# Fitting a helical minibinder to the UPF0102 protein HMPREF9071_1484

This site on the Flavobacteriales UPF0102 protein HMPREF9071_1484 posed a problem of mixed chemistry. Hydrophobic side chains lay between a lysine-bearing helix and acidic loops and strands, so a binder had to cover nonpolar surface while accommodating charges of both signs. The starting design was a 63-residue minibinder that met the site with two helices.

Target sequence: MAEHNDFGKESEEEAVLYLENLGYEILVRNFYWQSAEIDIIAKYNNILIIVEVKSRRSAYYGEPYSFVNPQKMKLLAKATNHYININNLDMEVRFDIISIIKNNTEHHLEHIEDAFYPF

Starting binder sequence: GLSLPELVRETNRRGWKAMVDELERAVEEAKGASPARARELFASYRRSWDAHRALFRELRARM

Computed backbone of the complex, before any changes:
């Protein structure tokens, strides 16, 4: 239980460091609006990057690690709309996924740029 | 009237709002729908999203 919370927090931190190392500017972490949460909001080349961090102990389980279900996508879009409005932004928006798989035999990060897709 | 930068921002804001509204509608209509119908709803949303991004990129290029 505590390990799962720590794992998620560690994965998010890893994602932030990865993005910063590539030159992304981190604007907000864990942005909340009306039950919606965006893990990371960043800026890169004047594009607003909405990042979902997915961390798993095994790549073998379940749906593709690049998948974001429609309900989650709806929540992300609503929170993004709010963020754009309150900051009066004129930036293009891109949705990315950072997938981290970490277990006894694997530890790797995949950054899927422009990962907007239906379910 | 709006300056060009203001027009770009307003166009982006309105386009984004429209896309959020369309996504919300697609999610609601997909509830209880067949898998095929749901795919159609989200494919339509995807096309609108792609069109919005293309329009916004074109508009910004004129700044």
């Amino acid at each position: 239980m505590a390990e799962h919370n720590d794992f998620g927090k560690e994965s998010e931190e890893e994602a932030v460091l990865y993005l910063e190392n590539l030159g992304y500017e981190i604007l907000v972490r864990n942005f909340y609006w009306q039950s919606a949460e965006i893990d990371i909001i960043a800026k890169y080349n004047n594009i607003l990057i909405i990042v979902e961090v997915k961390s798993r102990r095994s790549a073998y389980y379940g749906e593709p690690y690049s998948f974001v279900n429609p309900q989650k996508m709806k929540l992300l879009a609503k929170a993004t709309n709010h963020y754009i409005n309150i900051n009066n932004l004129d930036m293009e928006v891109r949705f990315d996924i950072i997938s981290i798989i970490k277990n006894n035999t694997e530890h790797h990060l995949e950054h899927i740029e422009d990962a907007f897709y239906p379910f | 009237g709006l300056s060009l930068p203001e027009l770009v921002r307003e166009t982006n804001r309105r386009g984004w709002k429209a896309m959020v509204d369309e996504l919300e509608r697609a999610v609601e209509e997909a509830k209880g729908a067949s898998p095929a119908r749901a795919r159609e709803l989200f494919a339509s949303y995807r096309r609108s999203w792609d069109a919005h991004r293309a329009l916004f990129r074109e508009l910004r290029a004129r700044m």

All structures and outcomes here were computer predictions, with nothing measured experimentally. Each trial made a replacement in the baseline, meaning the best design up to that point.

## Trial 1: L23N

With L23N, the binder ranked far lower than the starting design. Leucine in helix 1 had rested against the target's M73 and K74, whereas the asparagine variant could not be placed on the target with confidence. A short polar amide was probably a poor match for methionine and the hydrocarbon stem of lysine.

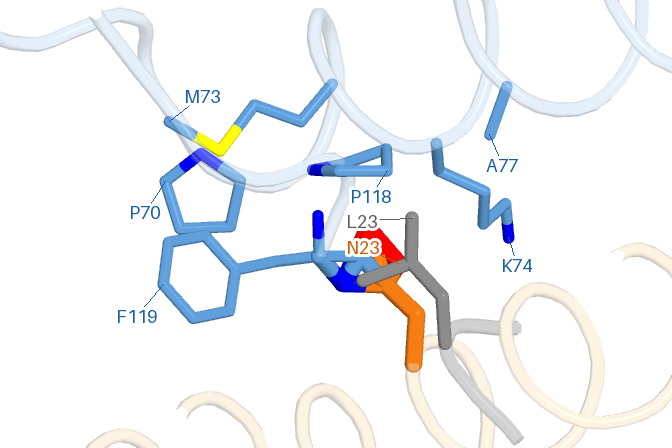
L23N near target M73 and K74, with the old side chain in gray, the new one in orange and target residues in blue. Here and below, any dashes link polar atoms that lie close in one sampled model; the text counts only contacts that most of the models share.

## Trial 2: E24Y

E24Y came out behind in the prediction. The helix 1 glutamate had touched target K74 and formed a salt bridge with K78. The variant gave no reliable bound structure to inspect, but removing a negative charge beside these lysines was a plausible cost.

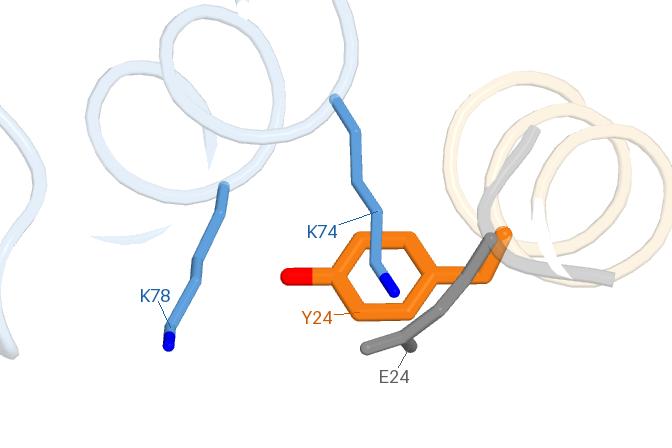
E24Y beside target K74 and K78.

## Trial 3: V20Y

The V20Y variant was predicted to bind worse. Valine had sat against A77, K78 and N81, where binder helix 1 met the target helix. Tyrosine may have been too bulky for that space, although the variant's placement was too uncertain to confirm a clash.

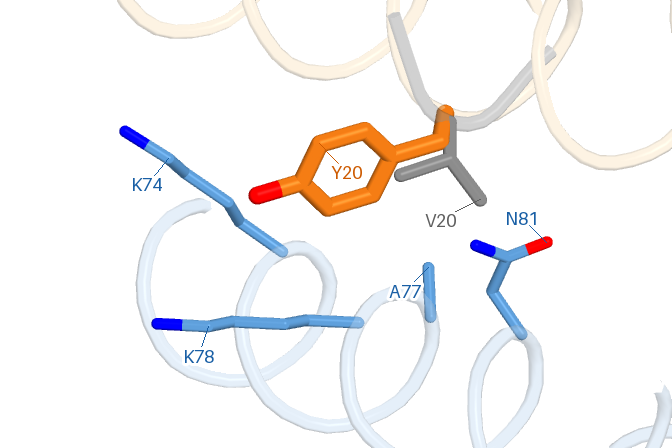
V20Y facing target A77, K78 and N81.

## Trial 4: R9Y

R9Y left the ranking about unchanged and was not kept. Arginine, early in helix 1, had lain along target loop residues N88, L89 and D90. Tyrosine contacted only N88, though with a hydrogen bond, and binder R13 lost its contact with target N85. The gains and losses may have cancelled, or this edge may have contributed little.

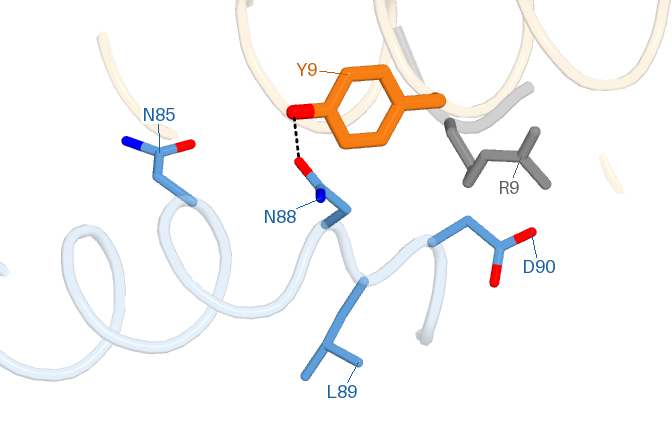
R9Y by target N88, L89 and D90.

## Trial 5: Y45F

Y45F ranked higher and became the baseline. Both rings, projecting from helix 2, leaned on target F116, so the contacts alone did not explain the gain. One possibility was that the tyrosine hydroxyl had been partly buried without a partner, a desolvation cost that phenylalanine would avoid.

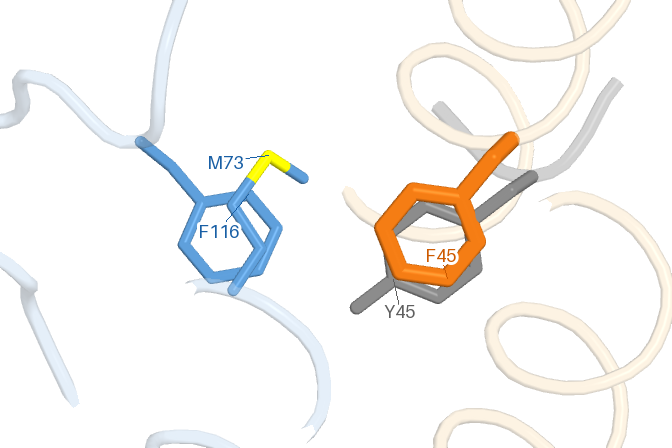
Y45F with target M73 and F116.

## Trial 6: F56M

The modelled interaction got much stronger with F56M, which was carried forward alongside Y45F. Phenylalanine, late in helix 2, had pressed against target D90, M91 and E92. Methionine had no consistent partner in this model, while binder R60 gained contact with target M91. Replacing a rigid ring with a flexible chain may have let the helix settle against the acidic loop, but the contacts only partly accounted for so large a gain.

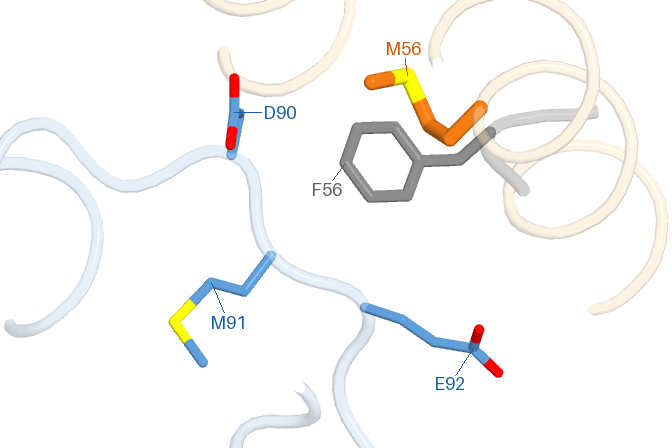
F56M alongside target D90, M91 and E92.

## Trial 7: L23Q

L23Q came out far behind the Y45F+F56M baseline. Glutamine kept the contact with target K74, reached F119 and hydrogen-bonded to the P118 backbone, while binder F45 also gained contact with F119. However, leucine's contact with target M73 was gone. Together with L23N, this suggested that the position needed a nonpolar side chain, and that a new hydrogen bond could not make up for losing one.

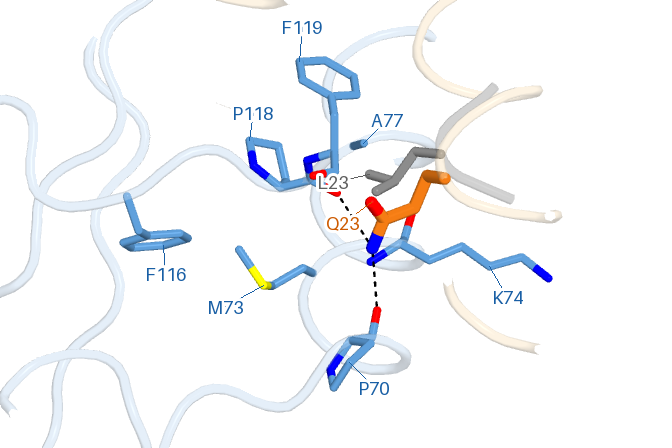
L23Q among target M73, K74, P118 and F119.

## Trial 8: W49Y

The W49Y variant was expected to be a stronger binder, and the replacement joined the baseline. Tryptophan in helix 2 had contacted target V93, F95 and F116. Tyrosine stayed against both phenylalanines and hydrogen-bonded to the V93 backbone. Elsewhere, binder R9 touched target N88, binder R13 hydrogen-bonded to that same residue, and binder R46 formed a salt bridge with target D114. The smaller ring may have allowed both helices to seat better.

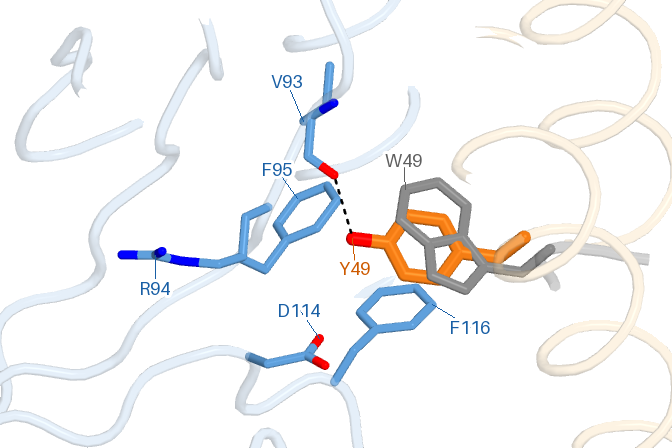
W49Y next to target V93, F95 and F116.

## Trial 9: Y49Q

Y49Q made the modelled interaction much weaker than that of Y45F+W49Y+F56M. Glutamine gave up tyrosine's contacts with target V93, F95 and F116 and merely grazed Y117. Binder R13, R53 and M56 also lost contacts, although R60 gained a hydrogen bond to the target's M91 backbone. A flexible amide apparently could not stand in for a ring on this aromatic patch.

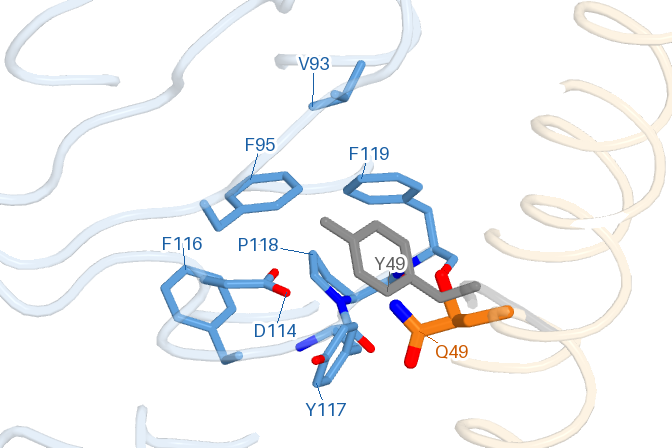
Y49Q with target V93, F95, F116 and Y117.

## Trial 10: R53K

R53K ranked lower than the baseline. The helix 2 arginine had formed salt bridges with target E92 and D114, touched R94 and hydrogen-bonded to the V93 backbone. Lysine only lay against E92. Binder R60 also lost its salt bridge with target D90, while picking up other contacts nearby. Since the charge was unchanged, the likely difference was arginine's broad guanidinium group, which can engage several acceptors at once.

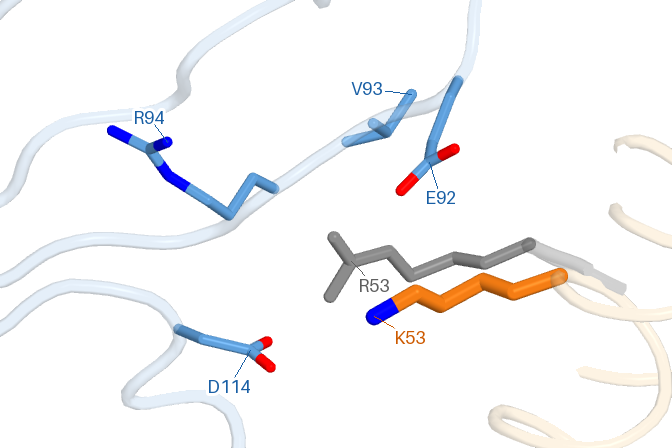
R53K amid target E92, V93, R94 and D114.

## Trial 11: E24R

With E24R, the design was predicted to bind far worse. Arginine still touched target K74, but the salt bridge with K78 disappeared, and a positive charge now faced both lysines. Along with E24Y, the result pointed to a preference for negative charge here, with repulsion probably adding to the cost of a reversal.

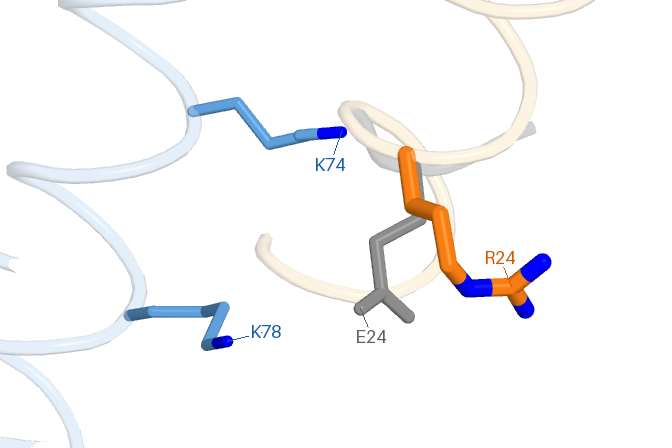
E24R opposite target K74 and K78.

## Trial 12: Y49F

Y49F finished roughly level with the baseline, so tyrosine stayed. Phenylalanine retained contact with target F95, but lacked the F116 contact and the hydrogen bond to V93. The salt bridge from binder R46 to target D114 also went, as did the contact of binder R53 with target R94. Those interactions therefore seemed dispensable, and the earlier gain from W49Y more likely reflected ring size than the hydroxyl.

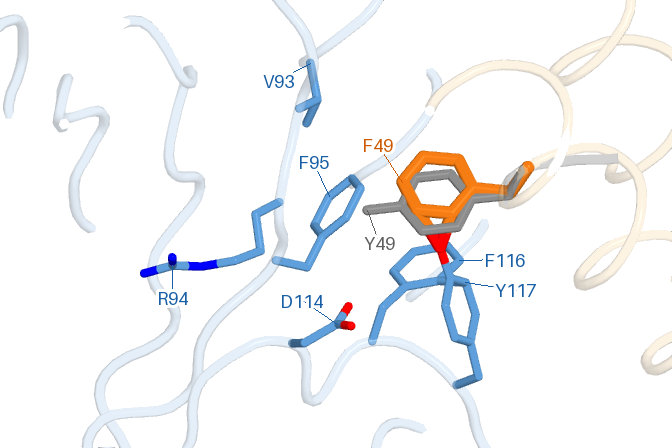
Y49F near target V93, F95 and F116.

## Trial 13: W16M

W16M gave what was expected to be a weaker binder. From helix 1, tryptophan had spanned A77, T80, N81 and I84 on the target helix and V93 and F95 on the strand. Methionine reached only I84 and V93. Binder N12 and R57 gained contacts while E24, V27 and Y49 lost some. The slender side chain probably could not cover the surface that the broad indole had occupied.

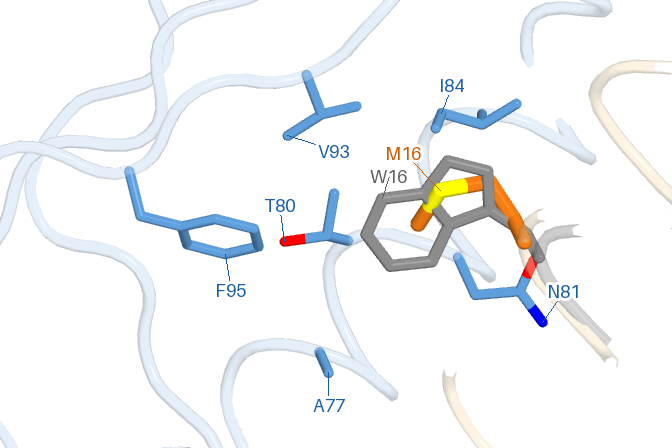
W16M with target A77, T80, N81, I84, V93 and F95.

## Trial 14: A43E

A43E made no appreciable difference to the prediction and was not adopted. The helix 2 alanine had no lasting contact with the target, and glutamate only brushed P118. Binder E24 lost some packing against target K78, with no evident penalty. Position 43 appeared to lie on the margin of the interface.

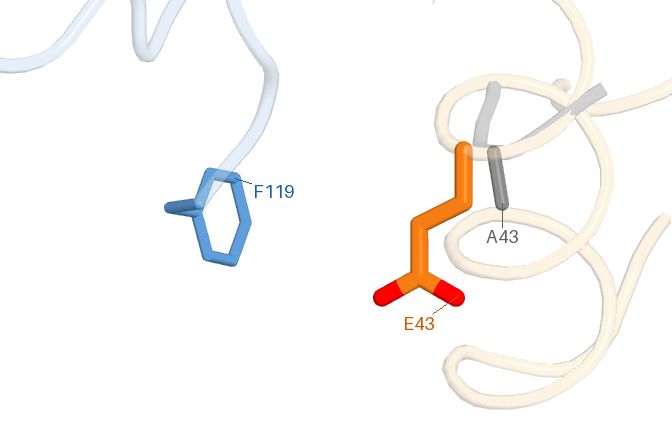
A43E in the vicinity of target F119.

## Trial 15: N12F

The N12F variant fell far behind in the prediction. Asparagine in helix 1 had hydrogen-bonded to the backbone of target L89. Phenylalanine touched I84, L89, D90 and M91 but could not make that bond. Binder R9 and V20 lost contact with target N88 and N81, respectively, and binder R53 lost its hydrogen bond to V93. The ring may have gained local packing at the price of shifting the rest of the binder.

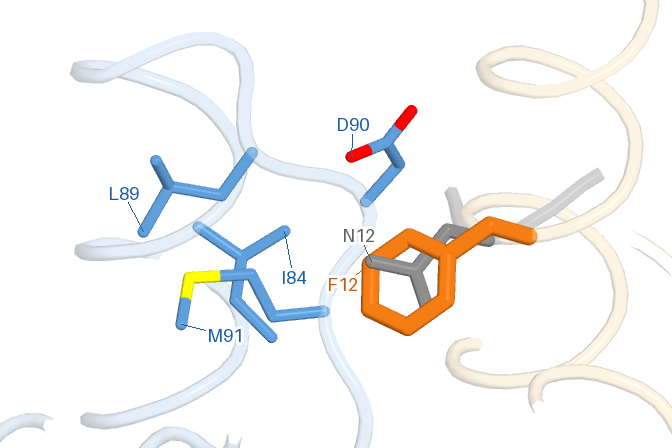
N12F beside target I84, L89, D90 and M91.

## Trial 16: F42Y

F42Y ranked about the same as the baseline, which was retained. Either ring at this helix 2 position lay against target P70 and F119. The added hydroxyl was tolerated, perhaps because it could remain exposed to water.

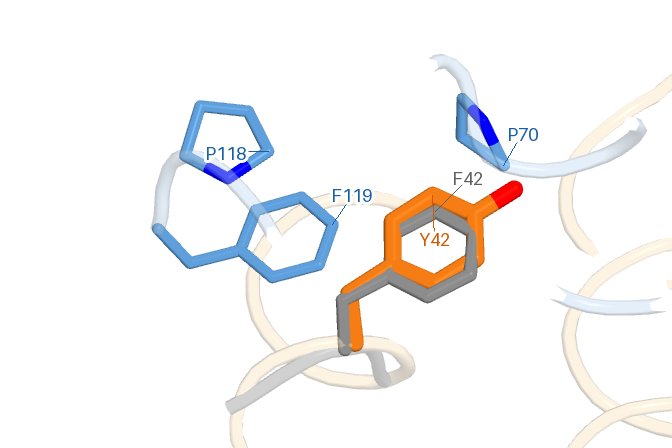
F42Y by target P70, P118 and F119.

## The final design: Y45F+W49Y+F56M

The best design overall carried Y45F+W49Y+F56M, all in helix 2. It was predicted to bind far better than the start, and its interface was modelled with confidence. In this complex, binder M56 did rest against target D90 and E92.

Final binder sequence: GLSLPELVRETNRRGWKAMVDELERAVEEAKGASPARARELFASFRRSYDAHRALMRELRARM

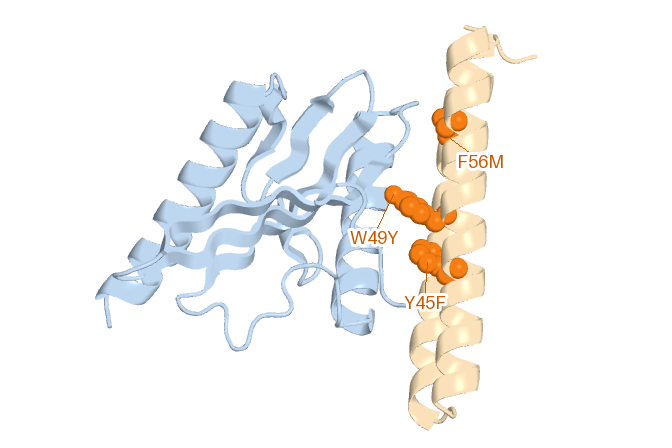
The whole final complex, with the target in pale blue, the binder in pale orange and side chains that differ from the start as orange spheres.

## What the predictions favored

On binder helix 1, the predictions favored a broad aromatic at W16 to span the target's helix and strand, a compact side chain at V20, and a nonpolar one at L23 against target M73. Around that core, they preferred an acid at position 24 beside target K74 and K78, and a small hydrogen-bonding residue at position 12 for the L89 backbone.

On helix 2, they favored phenylalanine at position 45 and either tyrosine or phenylalanine at 49, facing the aromatic patch of target F95 and F116. Arginine was preferred at 53, where it linked target E92 and D114, and flexible methionine at 56 beside the acidic loop. Binder positions 9, 42 and 43 tolerated the replacements tried.

The changes to avoid, by these predictions, were polar amides at binder positions 23 and 49, loss or reversal of the charge at 24, a slimmer side chain at 16, lysine at 53, and bulky rings at 12, 20 and 56, even where a ring touched more of the target.